The target is a chromo (chromatin organization modifier) domain-containing protein from Hirsutella rhossiliensis.

Target sequence: MQGEKLWAIEAILDSKRTKQKGFQYHILWRGFDLEQATWEPLQNVVNAHIAIRDFEKHSKNKPRPTKQEVQNARLQAQQDVEESEAME

Starting binder: MSEAEELLEEAYELFEEIVKNPDPKNEKLFNRFVRTLKKIFYLVGLNMHQLNEVIPEMRELYRKGDYVDEFSKILEKLEELVEEYDRLMAQ

Structure prediction before any mutation:
């Protein structure tokens, strides 16, 4: 059942910025193979501080989110949580 | 007690209230439970996309009254992740 799914990030593998989707991290999920890694928008993982810290230590030539991108991602993530509250 | 631990405690309290007062046609407590889980996922930096994908299945289990084992497993896993998060953030 769904309680057996792994929810934690194993590692951030890469980052990129595109016109269509903006800033994204390439995420390896705990318990999944590298081929199952996904590109995630920043708002989905904005608070993954440990994984982000580790990635930035080891990936100096990869894009990092700007302060504005982080702020926007946090606002979007908070709006998603608040939309769930409004459904009460 | 960390903010993550406070939210986890709230989730356990809501789960206990759901179990003690089963009313599968009234989803207010279920929705509060899910909202608290989302706050934990956001705060700790867990896979919100995956949580959103499983919520419909959780809702069906709630409606059928067949949710206790699955919701307990979710809370136990979150407890492990919150403890790990708090330990690593203290380094």
């Amino acid at each position: 059942m769904q309680g057996e799914k792994l929810w934690a990030i194993e590692a951030i593998l890469d980052s990129k910025r595109t016109k269509q989707k903006g800033f994204q991290y390439h995420i390896l999920w705990r318990g999944f193979d590298l081929e199952q890694a996904t590109w995630e928008p920043l708002q989905n993982v904005v608070n993954a501080h440990i994984a982000i810290r580790d990635f930035e230590k080891h990936s100096k030539n990869k894009p990092r989110p700007t302060k504005q991108e982080v702020q926007n991602a946090r606002l979007q993530a908070q709006q998603d949580v608040e939309e769930s509250e409004a459904m009460e | 007690m960390s903010e993550a631990e406070e939210l986890l405690e709230e989730a356990y309290e809501l789960f206990e209230e759901i179990v003690k007062n089963p009313d599968p046609k009234n989803e207010k407590l279920f929705n509060r439970f899910v909202r608290t889980l989302k706050k934990i996922f956001y705060l700790v930096g867990l896979n919100m996309h995956q949580l959103n994908e499983v919520i419909p299945e959780m809702r069906e289990l709630y409606r059928k009254g067949d949710y206790v084992d699955e919701f307990s497993k979710i809370l136990e896993k979150l407890e492990e992740l919150v403890e790990e998060y708090d330990r690593l953030m203290a380094q």

All structures and binding effects described here are predicted by computation, and none has been measured.

The first variant, p.His49Arg + p.Val54Glu, brings a large predicted gain. In binder helix 3, His49 only grazes target Glu40 and Asn44, whereas the longer, positively charged arginine forms a salt bridge with Glu40 and a hydrogen bond to target Thr38. Binder Glu54 brushes target Lys5 and Trp7, where valine had no steady contact. The arginine offers the clearer explanation, though either mutation may contribute. Both are carried forward in what is now the current lead.

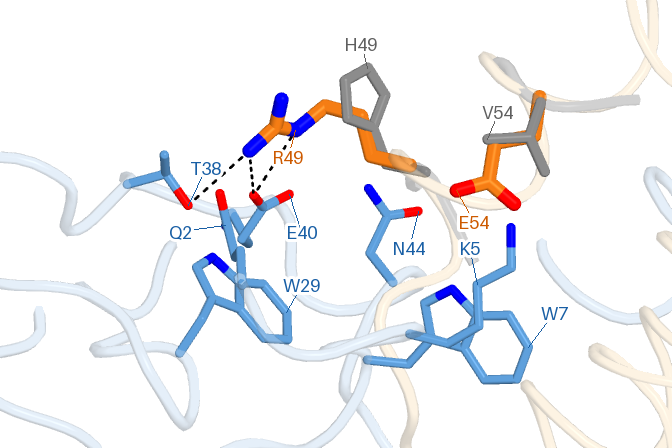
Binder mutations p.His49Arg + p.Val54Glu, with old side chains in gray, new ones in orange and target residues, including Trp7, Thr38 and Glu40, in blue. Here and below, any dashes link polar atoms that lie close in one sampled model; the text counts only contacts that most of the models share.

With p.Leu46Val + p.Gln50Glu, predicted affinity is much lower. In the current lead, binder loop residue Leu46 rests against target Trp7 and Ala8, and binder Gln50 also lies against Trp7. The variant cannot be placed reliably on the target, so its contacts are unknown. Shortening one neighbor of the tryptophan and charging another could each be costly.

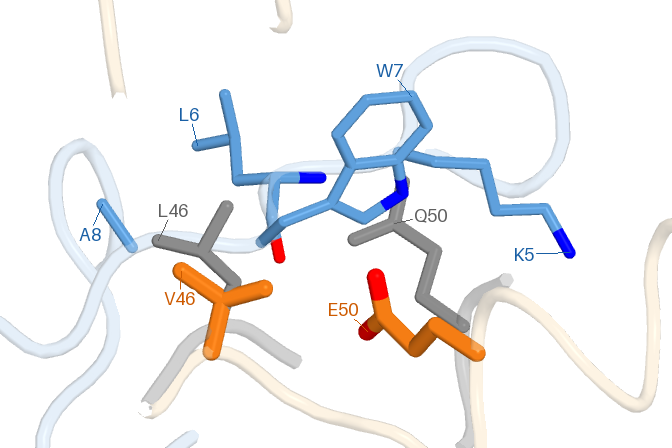
Binder mutations p.Leu46Val + p.Gln50Glu near target Trp7 and Ala8.

The variant p.Tyr42Phe + p.Leu88Glu comes out behind in the prediction. In binder helix 2, Phe42 keeps the tyrosine's backbone hydrogen bond to target Asn47 and its contacts with Val46 and Ala77, but no longer reaches Arg74 or Gln78. Binder Glu88 still meets target Ile50, putting a charge where leucine offered a hydrophobic partner. Either change could explain the loss.

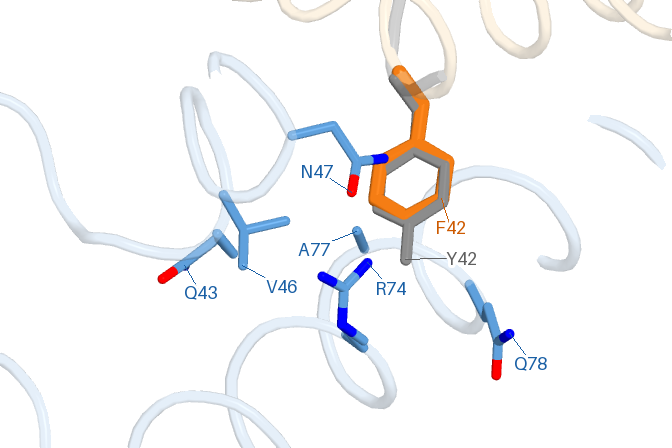
Binder mutation p.Tyr42Phe among target Val46, Asn47, Arg74, Ala77 and Gln78.

Next, p.Phe41Gly + p.Glu70Asp is predicted to be tolerated, with about no change. Binder position 41 loses its contact with target Trp7, and the shorter Asp70 gives up a salt bridge to target Lys5. Binder Tyr42 also loses its hold on target Val46 and Asn47, while binder Lys38 gains a salt bridge to target Asp80, perhaps in compensation. Phe41 thus appears dispensable in this setting, but without a gain the current lead stays.

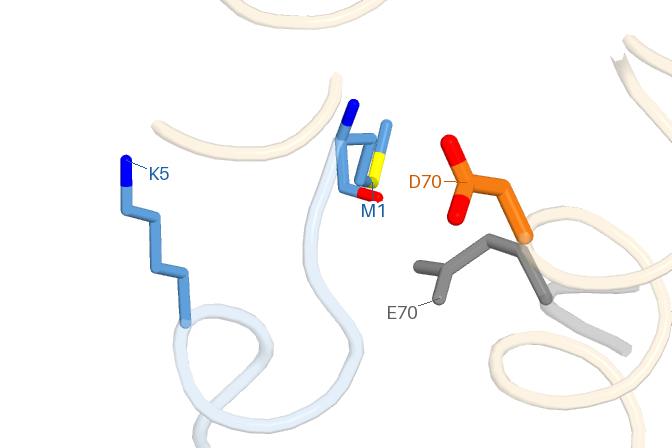
Binder mutation p.Glu70Asp beside target Met1 and Lys5.

Computed binding goes down with p.Arg49His + p.Glu79Lys. Back at binder position 49, histidine makes only a glancing contact with target Glu40, and the salt bridge and the hydrogen bond to Thr38 disappear. Binder position 79 has no steady target contact as either residue. This points toward the arginine, although the charge reversal could act indirectly.

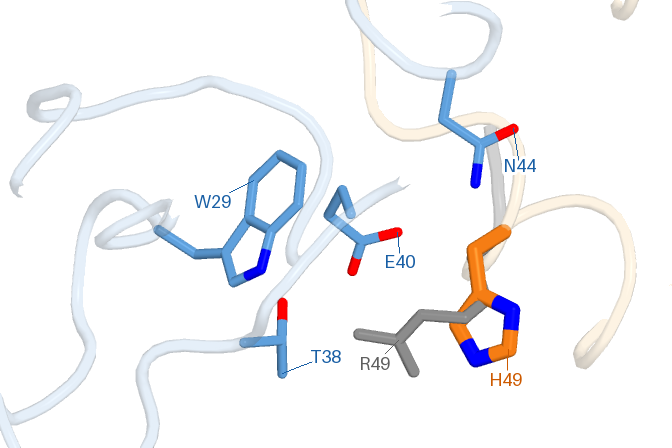
Binder mutation p.Arg49His near target Thr38 and Glu40.

For p.Val44Ser + p.Glu54Arg, the result is a predicted loss. Binder Ser44 drops valine's faint contact with target Asn47, and binder Arg54 skims target Gly3 and Trp7 instead of Lys5 and Trp7. These marginal contacts explain little, especially as others form elsewhere. A positive charge may be less welcome than glutamate near target Lys5.

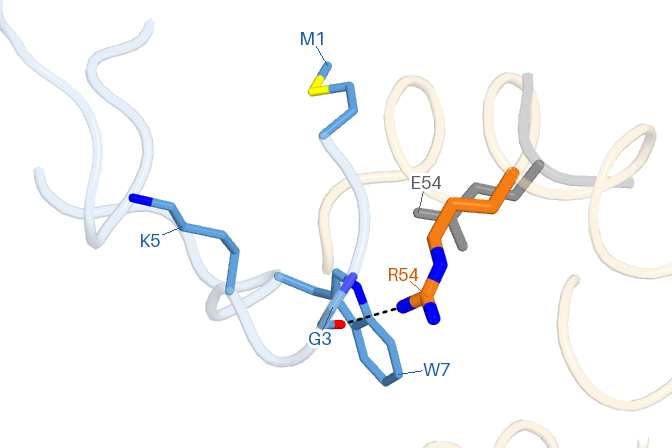
Binder mutation p.Glu54Arg near target Gly3, Lys5 and Trp7.

The pair p.Arg35Glu + p.Phe41Met falls far behind in the prediction. Arg35, in binder helix 2, forms a salt bridge with target Glu85, and the mutation leaves two negative charges close together. Binder Met41 loses the contact with target Trp7, but so did glycine in a tolerated variant. Charge repulsion is therefore the likelier cause.

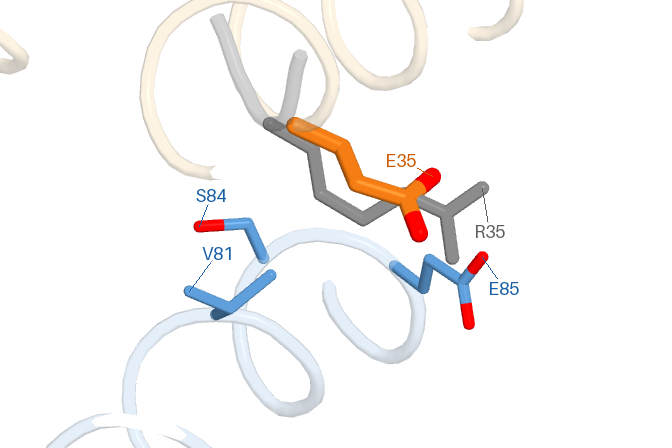
Binder mutation p.Arg35Glu facing target Val81, Ser84 and Glu85.

A large predicted loss follows p.Leu46Ile + p.Glu54Ser. Binder Ile46 still touches target Trp7 but loses Ala8, while binder Ser54 contacts target Met1 in place of Lys5 and Trp7. Binder Arg35 also shifts its salt bridge from target Glu85 to Glu88. Isoleucine, like valine, branches close to the backbone and may fit this loop poorly, though removing the charge at 54 could matter too.

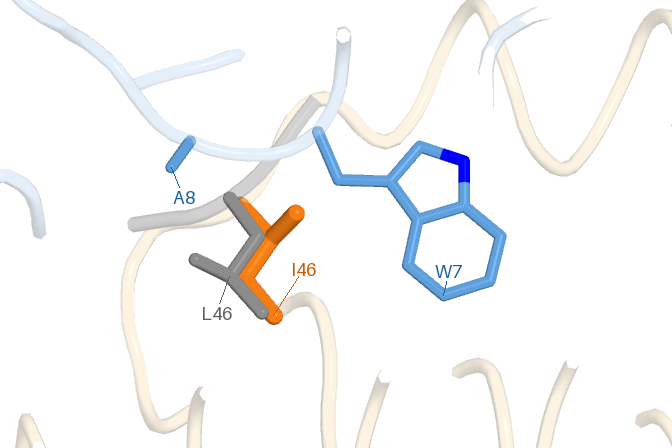
Binder mutation p.Leu46Ile beside target Trp7 and Ala8.

Predicted affinity is lower for p.Leu46Phe + p.Leu81Phe. Binder Phe46 retains target Trp7 and Ala8, and Phe81, in binder helix 4, adds Ala8 to the leucine's contact with Trp7. New polar contacts appear elsewhere, while binder Arg49 leaves target Thr38. The contacts give no clear reason for the loss, but the larger rings may crowd the space around the tryptophan.

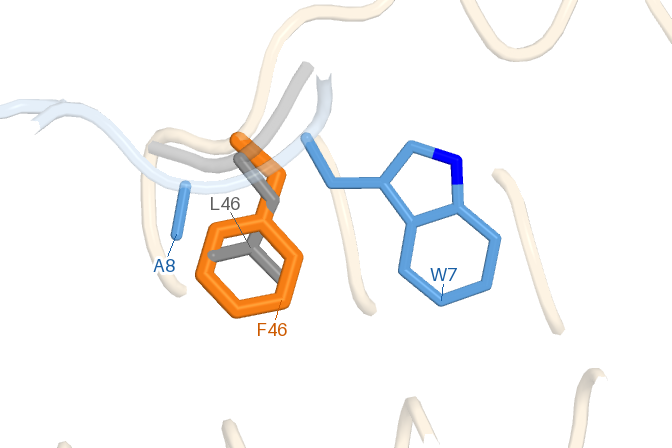
Binder mutation p.Leu46Phe beside target Trp7 and Ala8.

The combination p.Tyr42His + p.Glu54Gln is predicted to be very damaging. Binder His42 preserves the backbone hydrogen bond to target Asn47, but its smaller ring rests only on Ala77, losing Val46, Arg74 and Gln78. Uncharged binder Gln54 lightly touches target Gln2 and Trp7 and no longer meets Lys5. Reduced coverage by the ring is a plausible cause, though the glutamine may share responsibility.

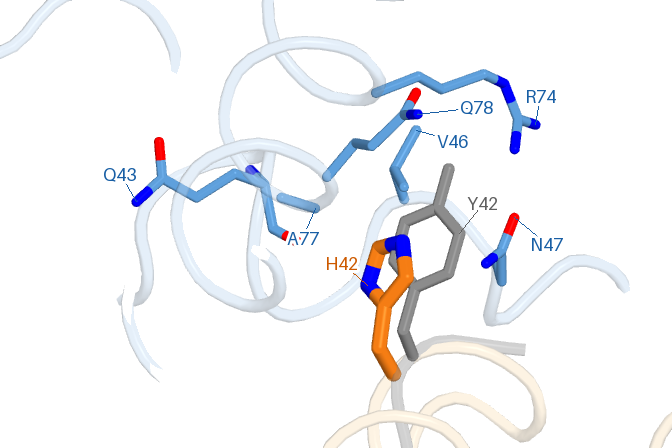
Binder mutation p.Tyr42His among target Val46, Asn47, Arg74, Ala77 and Gln78.

With p.Phe41Asn + p.Lys77Ile, computed binding goes down sharply. In the current lead, binder Phe41 touches target Trp7, and Lys77 of binder helix 4 lies along target Lys5 and Trp7. No dependable arrangement of the complex emerges for the variant. Since glycine was tolerated at 41, suspicion falls on the loss of lysine's long, flexible chain, although asparagine may bring its own penalty.

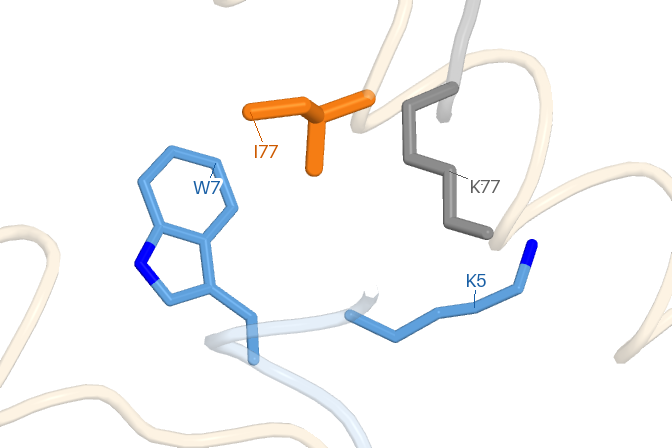
Binder mutation p.Lys77Ile near target Lys5 and Trp7.

The variant p.Tyr42Arg + p.Arg49Asn gives a predicted loss. Binder Arg42 keeps the backbone bond to target Asn47, but trades the ring's broad contact for a hydrogen bond to Asn44, a salt bridge to Asp80 and contact with Val81. Binder Asn49 hydrogen-bonds to target Glu40 without the charge pairing or the reach to Thr38. The new interactions apparently fail to repay what is lost.

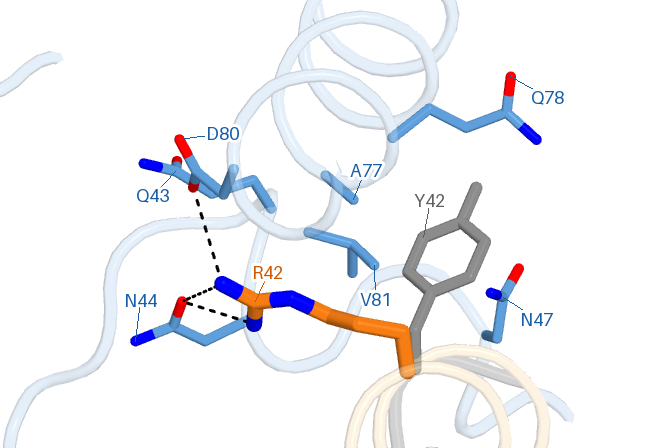
Binder mutation p.Tyr42Arg near target Asn44, Asn47, Asp80 and Val81.

Predicted affinity is far lower with p.Arg49Tyr + p.Lys77Thr. Binder Tyr49 makes no steady target contact, forfeiting both Glu40 and Thr38. Binder Thr77 still touches target Trp7 but loses Lys5. The result fits a preference for long, basic side chains at both positions, without showing which matters more.

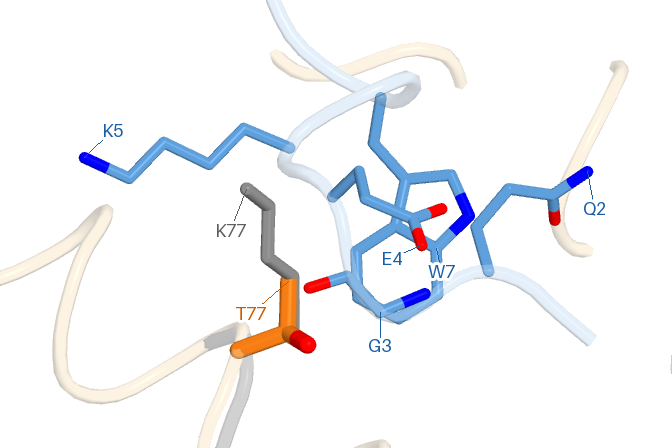
Binder mutation p.Lys77Thr near target Lys5 and Trp7.

Computed binding is essentially unchanged by p.Lys25Asn + p.Ile74Met. Binder loop position 25 has no steady target contact either way, and binder Met74 takes over isoleucine's hydrophobic contact with target Trp7. Binder Arg49 loses target Thr38 here without evident cost, suggesting that the Glu40 salt bridge is its more important interaction. Neither mutation is kept.

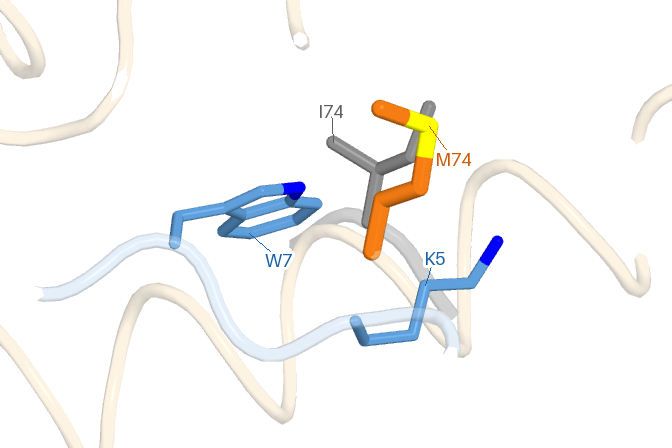
Binder mutation p.Ile74Met near target Lys5 and Trp7.

The pair p.Val44Met + p.Gly45Ala comes out far ahead in the prediction. In the binder loop after helix 2, Gly45 only skims target Ile9, Asn47 and Ala48, whereas alanine settles against Asn47 and Ala48. Binder Met44 has no steady target contact. Elsewhere, binder Tyr42 gains a hydrogen bond to target Arg74 and binder Met48 meets target Asn44, while binder Lys38 loses its hydrogen bond to target Ser84. Alanine's methyl group may fill a small gap and steady the loop, though methionine could help indirectly. Both mutations join the current lead.

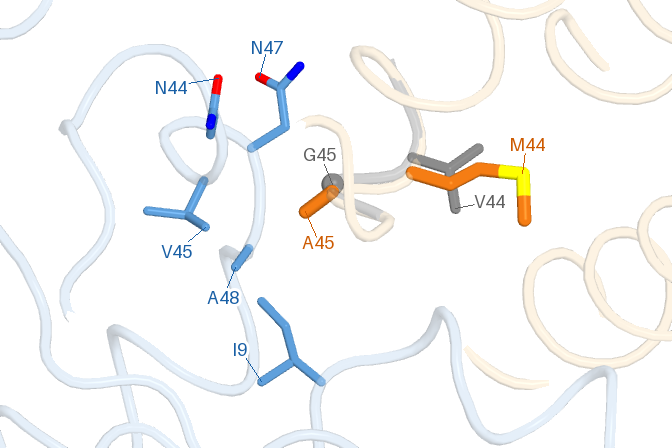
Binder mutations p.Val44Met + p.Gly45Ala near target Ile9, Asn47 and Ala48.

Against this updated lead, p.Met48Leu + p.Asn52Lys is neutral in the prediction. In binder helix 3, Leu48 preserves methionine's contact with target Asn44, and Lys52 forms a salt bridge to target Asp80 where asparagine had no steady partner. An exposed salt bridge may add little because water competes for both charges. The current lead stands.

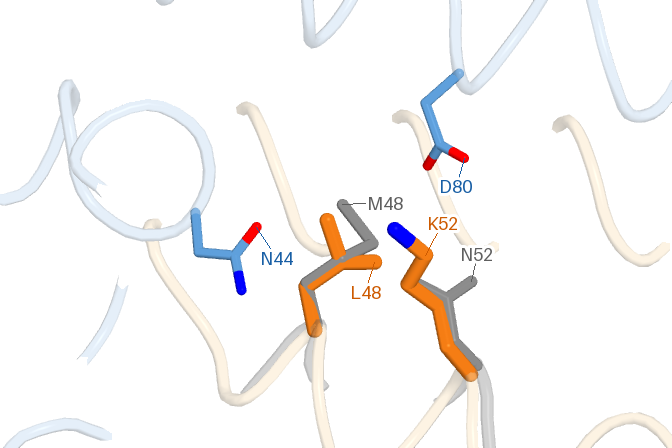
Binder mutations p.Met48Leu + p.Asn52Lys near target Asn44 and Asp80.

The best design overall carries p.Val44Met + p.Gly45Ala + p.His49Arg + p.Val54Glu. Its predicted affinity is much higher than the starting binder's, and its interface is modelled with confidence.

Final binder: MSEAEELLEEAYELFEEIVKNPDPKNEKLFNRFVRTLKKIFYLMALNMRQLNEEIPEMRELYRKGDYVDEFSKILEKLEELVEEYDRLMAQ

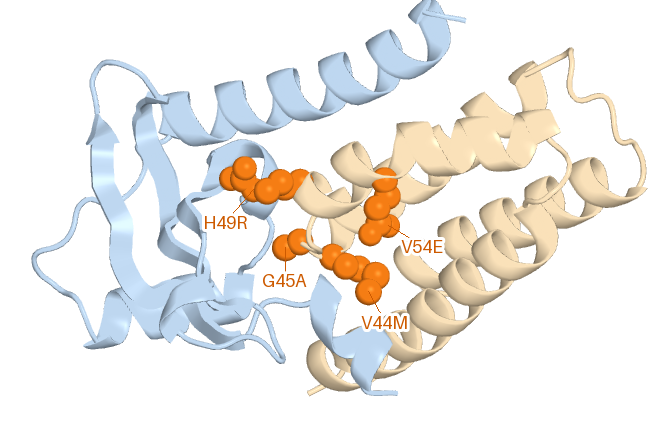
The whole final complex, with the target in pale blue, the binder in pale orange and side chains that differ from the start as orange spheres.

The predictions favor a binder that closely surrounds target Trp7. Binder Leu46, Gln50, Ile74, Lys77, Leu78 and Leu81 line this site, and binder Asn47 adds a backbone hydrogen bond to the tryptophan. Leucine appears best suited to 46 and a long lysine to 77, while methionine is tolerated at 74 and Phe41 seems less essential. Nearby, the favored design has tyrosine at binder position 42, spanning target Val46, Asn47, Arg74 and Ala77, and a small alanine at 45 against target Asn47 and Ala48.

Around these contacts, the predictions favor complementary charges: binder Arg49 for target Glu40 and binder Arg35 for target Glu85. The best design also retains an untested salt bridge from binder Glu84 to target Arg30, along with binder Glu54 and Met44, whose roles are unclear. The changes to avoid are an acid facing target Glu85, short branched residues at binder 46 or 77, extra rings at 46 and 81 together, and replacements for Tyr42 or Arg49. Because every variant paired its mutations, each single-position preference remains an inference.